# Reshaping a nanobody against a Paracoccaceae integrase

A helical glutamate stands out on this Paracoccaceae integrase, accepting hydrogen bonds from the backbone of the starting nanobody's first binding loop, CDR1.

Target sequence, possibly a single domain: MTKLNDSQLRKLKPTEKTQKIGDGLGLTFVLKPNGSRYWHFNYRWYGKQRTISFGTYPETSLKSARDQRTEAREFLAQKIDPSAERKNSNLAAREAEIAKVRADVHLEELNAD

Starting binder: EVQLVESGGGLVQAGGFLRLSCELRGSPGFFYTMAWFRQAPGKEREFVAGMNYNGNAVEFVKGRFTISRDNAKSTVYLQMSSLKPEDTAIYFCARGLARRGMLSPESQDYWGRGTQVTVSS

Predicted complex (target, then binder):
């Protein structure tokens, strides 16, 4: 089975058209004409095509991209949308920060005696 | 099989520091939130710090405890400084789905066994 390796990724050169090279199971390396290199994870969600970016290469290594694919596919097996969880992660952090601010104010009120 | 393995606890004098580690096994944790909780004797488990997928941190003991993440090692850290006797507790690492929030113990789907931190005068 032929899968991507770092040697292949380093040897790829931009052309006038966007190049898309699969690593299997939804993971795709994308090379744009301007030289931008990044990872897409493509999947279907209730009949609709969805795409997640795992970031740029080499900042996101081939290993990291594959690990992210594995976790995203585990979510799909559990019928959880990986795209929604990424968005929910940002919301959860914001909600926790708001709760911290409220807790700090309450503690100051108790200590004002 | 998902497993969270804490380490780095121990006995330390007030004013000291410790770094707790939590290794994620069986999952890289890219899409989950990670959190540290603590439980002192006779008290309920309480949130200490948490970090989302993007590395945004929430720290309830701000200025003294810092959470960080090393994705290459699948490890989350809690750096504890200026430790006080009231920080004495068992510290637990937890993982949860972001949609359930990070603050409540009931929202977490996996827990480590905990590591004891004891701060003496």
């Amino acid at each position: 089975m032929t899968k991507l390796n770092d040697s292949q990724l380093r040897k790829l050169k931009p052309t006038e058209k966007t190049q898309k090279i699969g690593d299997g199971l939804g993971l795709t390396f994308v090379l744009k004409p301007n030289g931008s290199r990044y990872w897409h994870f493509n999947y279907r969600w209730y009949g609709k095509q969805r795409t997640i970016s795992f970031g740029t290469y080499p900042e996101t290594s081939l290993k990291s991209a594959r690990d992210q694919r594995t976790e995203a596919r585990e979510f799909l097996a559990q019928k959880i949308d990986p795209s929604a969880e990424r968005k929910n992660s940002n919301l959860a952090a914001r909600e926790a920060e708001i709760a911290k601010v409220r807790a700090d104010v309450h503690l100051e009120e108790l200590n004002a005696d | 099989e998902v497993q969270l393995v804490e380490s780095g606890g121990g006995l330390v004098q007030a004013g000291g520091f410790l770094r707790l580690s939590c290794e994620l096994r069986g999952s890289p944790g890219f899409f989950y939130t990670m959190a540290w909780f603590r439980q002192a004797p006779g008290k309920e488990r309480e949130f200490v710090a948490g970090m989302n997928y993007n590395g945004n941190a929430v720290e309830f003991v701000k200025g003294r405890f810092t959470i960080s993440r090393d994705n290459a090692k699948s490890t989350v850290y809690l750096q504890m400084s200026s430790l006080k006797p009231e920080d004495t507790a068992i510290y637990f690492c937890a993982r949860g789905l972001a949609r359930r929030g990070m603050l409540s113990p009931e929202s977490q789907d996996y827990w480590g066994r905990g590591t004891q931190v004891t701060v003496s005068s």

That glutamate is target E71. Binder CDR2 lies along target R86 to E97, and CDR3 reaches from target F75 to A96. Numbering is sequential, without an antibody scheme. However believable, all structures and binding effects here are computed, not measured.

## 1. G29Q+G101S

Is G29Q+G101S neutral for binding?

Prediction: No, it's detrimental. Binder G29 in CDR1 offers a backbone hydrogen bond to target E71, and G101 in CDR3 grazes target A92. The variant cannot be placed reliably, so contacts give no explanation. Both swaps are dropped.

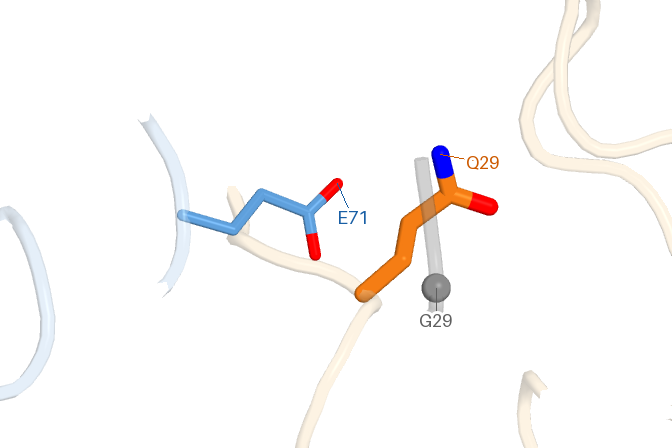
G29Q near target E71, with the old side chain gray, the new orange and target residues blue. Dashes in these pictures mark polar contacts in a single prediction; the text counts only contacts that most of the models share.

## 2. G29S

Would G29S bind more weakly than the running best, or more strongly?

Prediction: Probably neither; roughly equal. The pose is uncertain, so whether serine keeps the backbone bond to target E71 is unknown. The starting design stays.

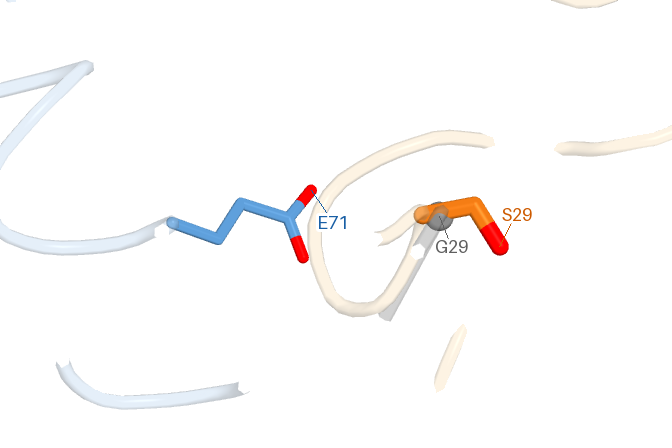
G29S beside target E71.

## 3. F30Y

Does F30Y leave binding unchanged?

Prediction: No, binding goes up. Both CDR1 rings rest against target D67 and Q68, but tyrosine adds a hydrogen bond to S64. That may explain the gain, although binder R99 loses its salt bridge to target E85. The swap is kept.

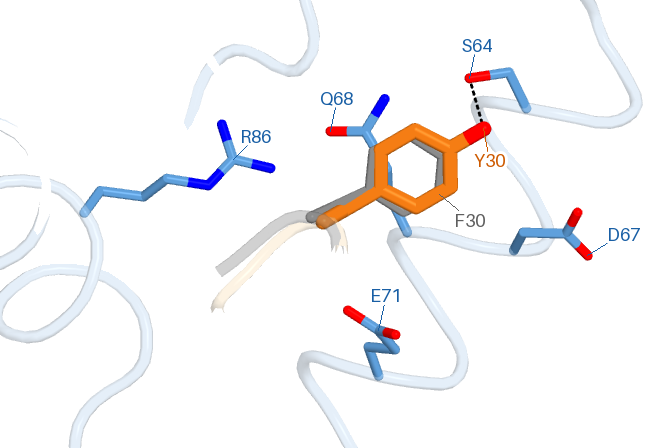
F30Y with target S64, D67, Q68 and E71.

## 4. T33H+Y53V

How does T33H+Y53V alter the interaction with the target?

Prediction: It is enhanced. Binder T33 skims target S89 and A92, whereas H33 finds no stable partner. In CDR2, the smaller valine keeps target R86 but leaves S89, and binder N54 gains a hydrogen bond to R86's backbone. Neither swap can claim the credit; both carry forward.

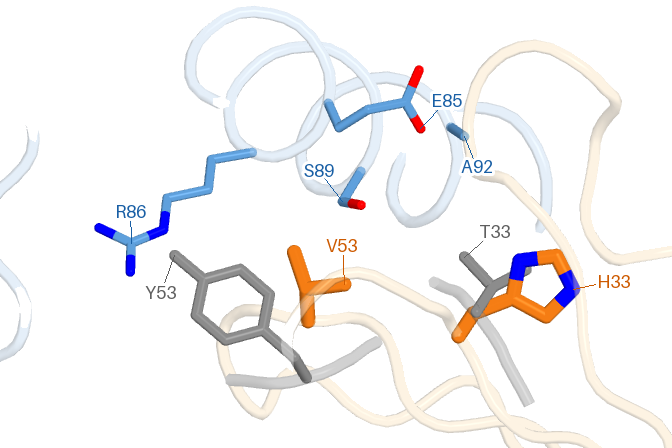
T33H+Y53V with target R86, S89 and A92.

## 5. F31V+A98R

How does F31V+A98R fare against the running best?

Prediction: It fares far worse. Binder F31 nestles among target residues including F54, A72, F75 and P82, while A98 in CDR3 touches target N88 and S89. Shrinking one and enlarging the other may spoil the fit, but no dependable pose emerges. Neither is kept.

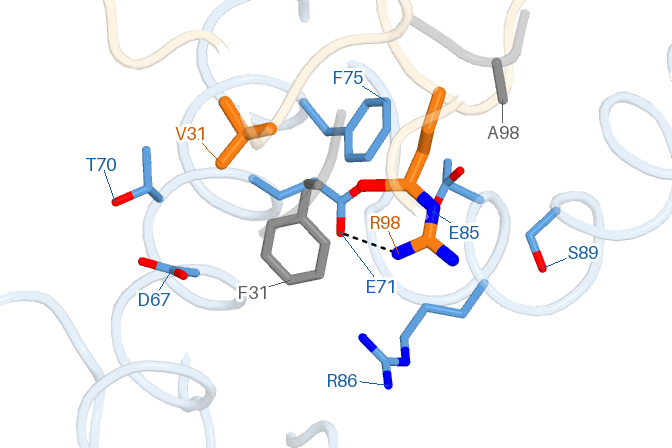
F31V+A98R with target E71, F75, E85 and S89.

## 6. P28S+N52T

Is P28S+N52T a neutral change?

Prediction: No, it's beneficial. Binder S28 keeps proline's contact with target D67 and adds backbone and side-chain hydrogen bonds to E71, which proline cannot donate. Binder position 52 leaves target S89 for A93 and a hydrogen bond to E97. The pose also shifts, breaking the backbone bonds from binder G29 and Y30 to E71, so the cause is unclear. Both swaps stay.

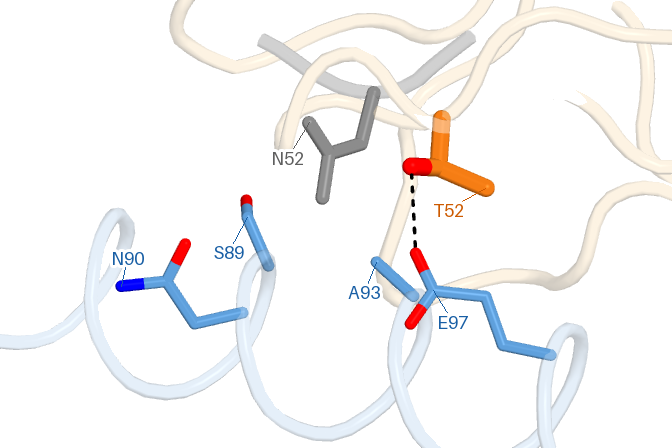
N52T with target S89, A93 and E97.

## 7. F31L+L103V

Would F31L+L103V weaken or strengthen binding?

Prediction: Weaken it, most likely. Binder L31 keeps target E71, A72 and F75 but lacks phenylalanine's reach to P82, E85 and R86. In CDR3, V103 gains contact with target A96. The pose moves, restoring the backbone bonds to E71, and these mixed changes don't explain the decline. The pair is discarded.

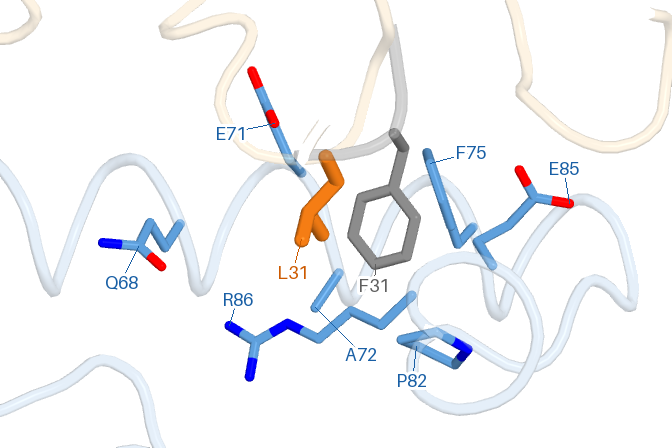
F31L with target E71, A72, F75 and P82.

## 8. F31L+Q108Y

Is binding unchanged by F31L+Q108Y?

Prediction: No, it goes up. Binder L31 again gives up target P82, E85 and R86, settling against Q68, E71, A72 and F75. As the pose shifts, the backbone of binder positions 29 to 31 bonds to E71. Neither residue at CDR3 position 108 holds a target contact, so the contrast with step 7 is unexplained. Both swaps join the running best.

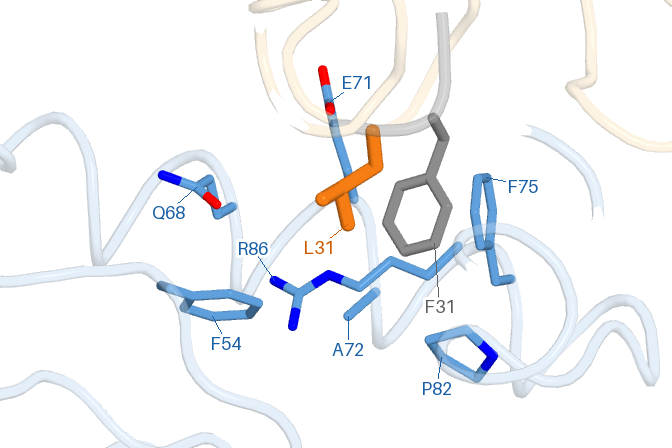
F31L with target Q68, E71, A72 and F75.

## 9. L103V

What does L103V alone do to the interaction?

Prediction: It leaves it essentially unaltered. Either aliphatic side chain touches target A96, suggesting that leucine's extra carbon matters little in this design. Leucine remains.

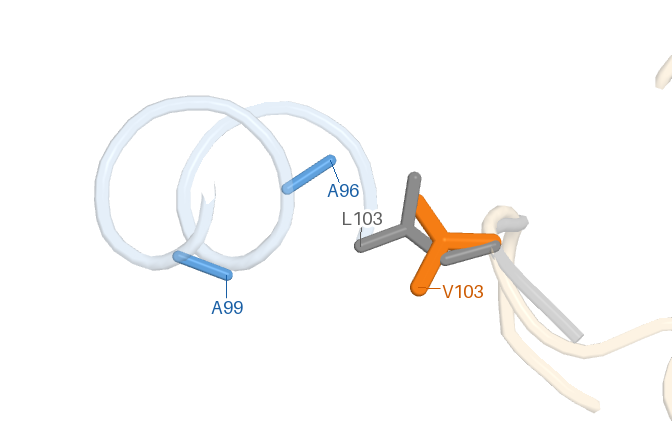
L103V with target A96 and A99.

## 10. Y30L+N56G

How does Y30L+N56G compare with the running best?

Prediction: It fares better. Binder L30 loses target D67 but retains S64, Q68 and the backbone bond to E71, so a ring seems unnecessary. CDR2 position 56 makes no lasting contact before or after. The contacts don't reveal which swap helps; both are kept.

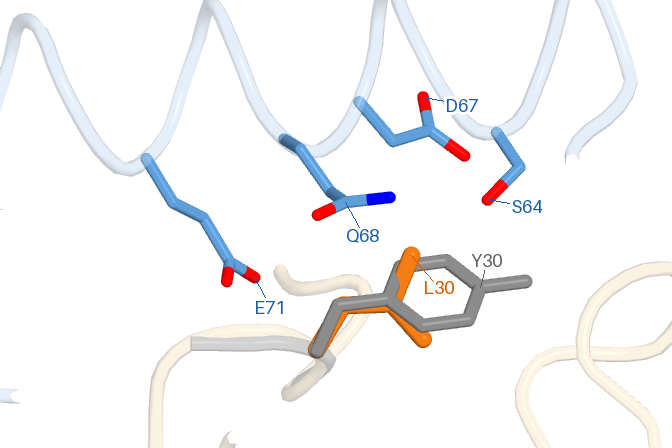
Y30L with target S64, D67, Q68 and E71.

## 11. L31Y+V53I

Is L31Y+V53I neutral as far as binding goes?

Prediction: No, it's detrimental. Binder Y31 trades leucine's packing against target Q68, E71 and A72 for I52, F54, P82 and R86. Binder I53 keeps target S89 and adds E85. Leucine's contacts may be worth more, though neither swap is isolated. Both are dropped.

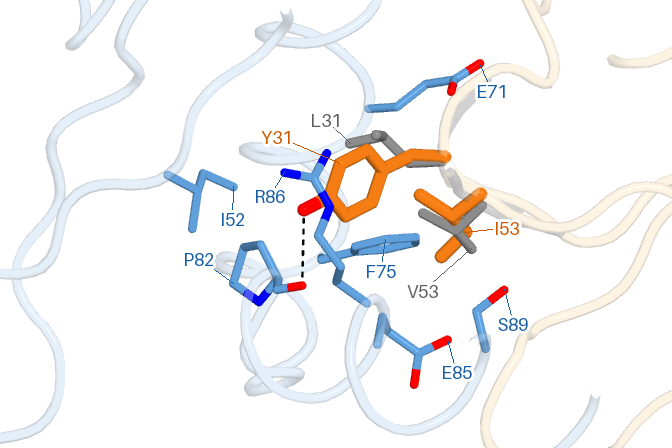
L31Y+V53I with target I52, P82, E85 and S89.

## 12. L31N

Would the L31N variant bind more weakly or more strongly?

Prediction: More weakly, most likely. Asparagine adds hydrogen bonds to target Q68, E71 and R86 but loses packing against Q68 and A72. Those bonds probably fail to repay the cost of burying a polar amide beside target F75. Leucine stays.

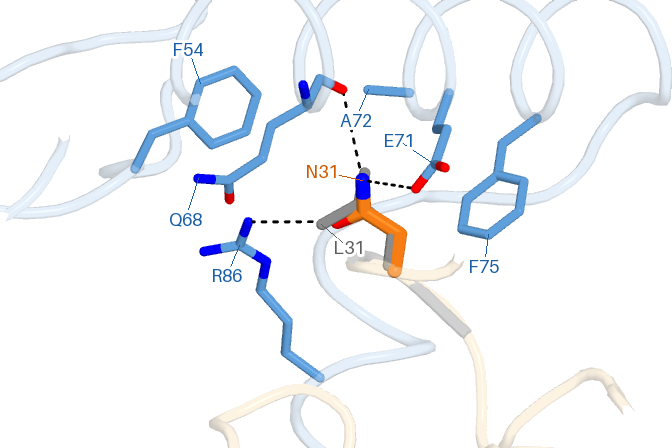
L31N with target Q68, E71, A72, F75 and R86.

## 13. L97I+G101N

Does L97I+G101N leave binding as it is?

Prediction: No, it goes down sharply. In CDR3, binder L97 presses against target F75 and I80, which I97 only brushes, and N101 loses glycine's faint contact with target A92. Branching nearer the backbone may loosen the hydrophobic fit, though asparagine could contribute. Neither carries forward.

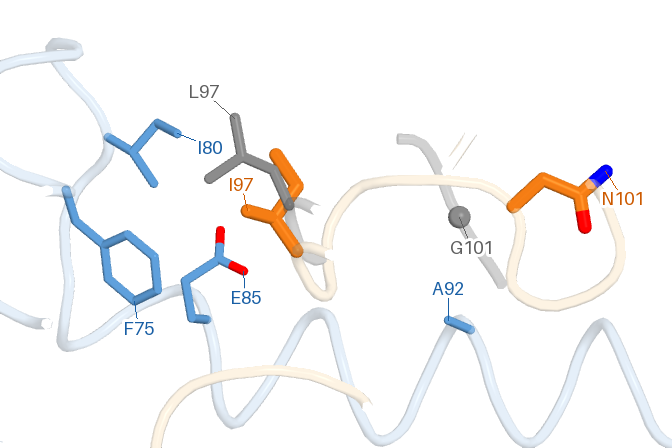
L97I+G101N with target F75, I80 and A92.

## 14. L31S+A98F

How does L31S+A98F affect the interaction?

Prediction: It is greatly diminished. Binder S31 adds a hydrogen bond to target E71 but leaves Q68 and A72. Binder F98 keeps its backbone bond to target E85 without alanine's packing there, and binder L97 loses target I80. Serine may fill too little space and phenylalanine too much. The running best stands.

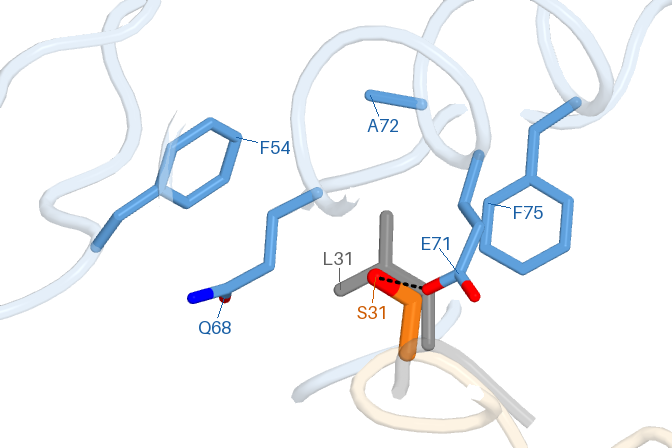
L31S with target Q68, E71, A72 and F75.

## 15. A98L+R99I

How does A98L+R99I fare beside the running best?

Prediction: Far worse. Binder L98 exchanges packing against target E85 and N88 for A92, while I99 loses arginine's contacts with target I80 and N88. Backbone bonds to E85 survive. Added bulk or lost positive charge near this glutamate could be responsible. Both swaps are dropped.

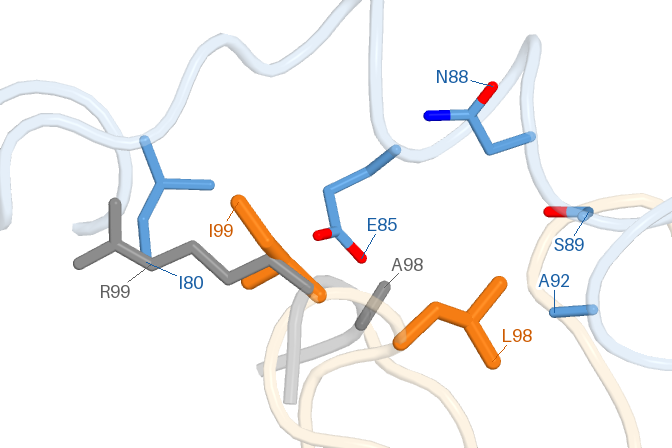
A98L+R99I with target I80, E85, N88 and A92.

## 16. T52W

Is T52W neutral for binding?

Prediction: No, it's detrimental. Threonine lightly touches target S89 and A93. Tryptophan leans on A93, while binder V58 loses that contact and framework F60 slips from target A96 to A99, suggesting that the large ring displaces its neighbors. Threonine stays.

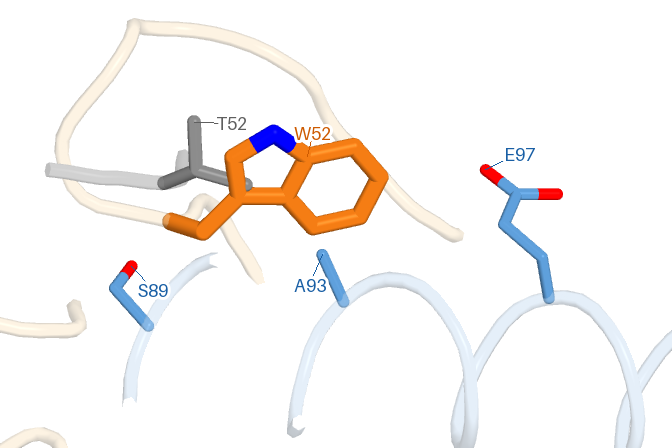
T52W with target S89, A93 and E97.

## 17. L30D+L31I

Would L30D+L31I make binding weaker or stronger?

Prediction: Much weaker, most likely. Binder D30 hydrogen-bonds to target S64 and I31 keeps leucine's packing partners, but both lose their backbone bonds to target E71. Aspartate may be repelled by this acidic helix, or isoleucine may distort the loop. Neither is kept.

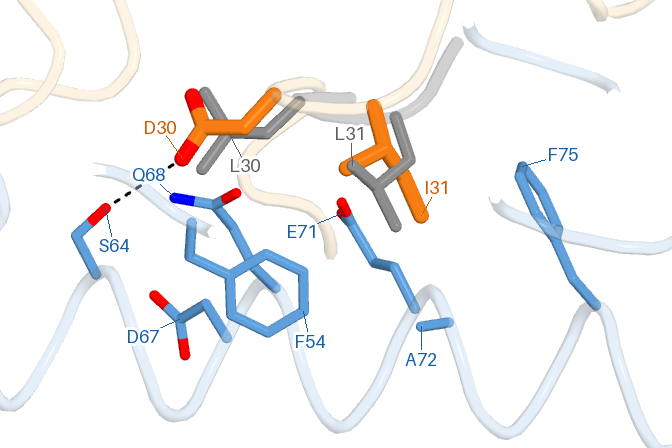
L30D+L31I with target S64, D67, Q68 and E71.

## 18. S28Y+L31F

Does S28Y+L31F leave binding unchanged?

Prediction: No, binding goes down. Binder Y28 gains target T70 but forfeits serine's side-chain bond to E71. Binder F31 reaches target I52, F54 and P82 but stops packing against E71. Either loss might matter, and the running best stays.

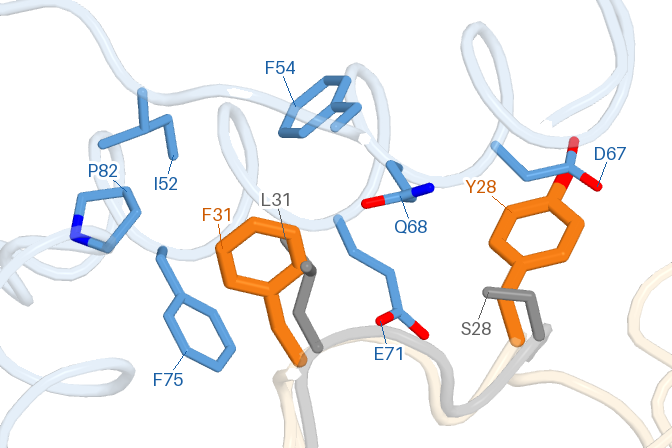
S28Y+L31F with target I52, F54, E71 and P82.

## What this target wants

The overall best comes from step 10 and is predicted to bind far better than the start. It carries P28S+F30L+F31L+T33H+N52T+Y53V+N56G+Q108Y.

Final binder: EVQLVESGGGLVQAGGFLRLSCELRGSSGLLYHMAWFRQAPGKEREFVAGMTVNGGAVEFVKGRFTISRDNAKSTVYLQMSSLKPEDTAIYFCARGLARRGMLSPESYDYWGRGTQVTVSS

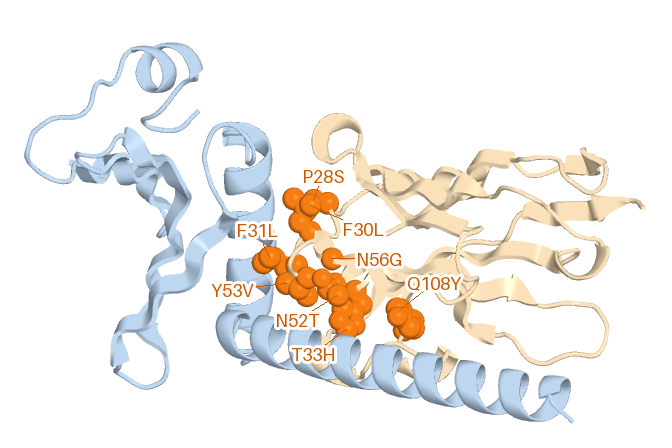
The final complex, with the target pale blue, the binder pale orange and side chains that differ from the start as orange spheres.

The predictions favor a CDR1 that surrounds target E71 with hydrogen bonds, from binder S27 and S28 and the backbone of positions 28 to 31. Binder position 30 suits an uncharged leucine or tyrosine against target S64 and Q68. In the final setting, position 31 favors leucine against target A72 and F75, although only asparagine is compared with it alone.

Along target E85 to K100, the favored design places binder H33 and V53 on target S89, bonds binder N54 to target N90, and keeps binder position 52 compact. In CDR3, it sets L97 on target F75 and I80, while small A98 and long, positive R99 hold target E85 through their backbones.

The predictions argue most directly against asparagine at binder position 31 and tryptophan at 52. Paired swaps also caution against negative charge at 30, isoleucine at 97 and bulk at 98.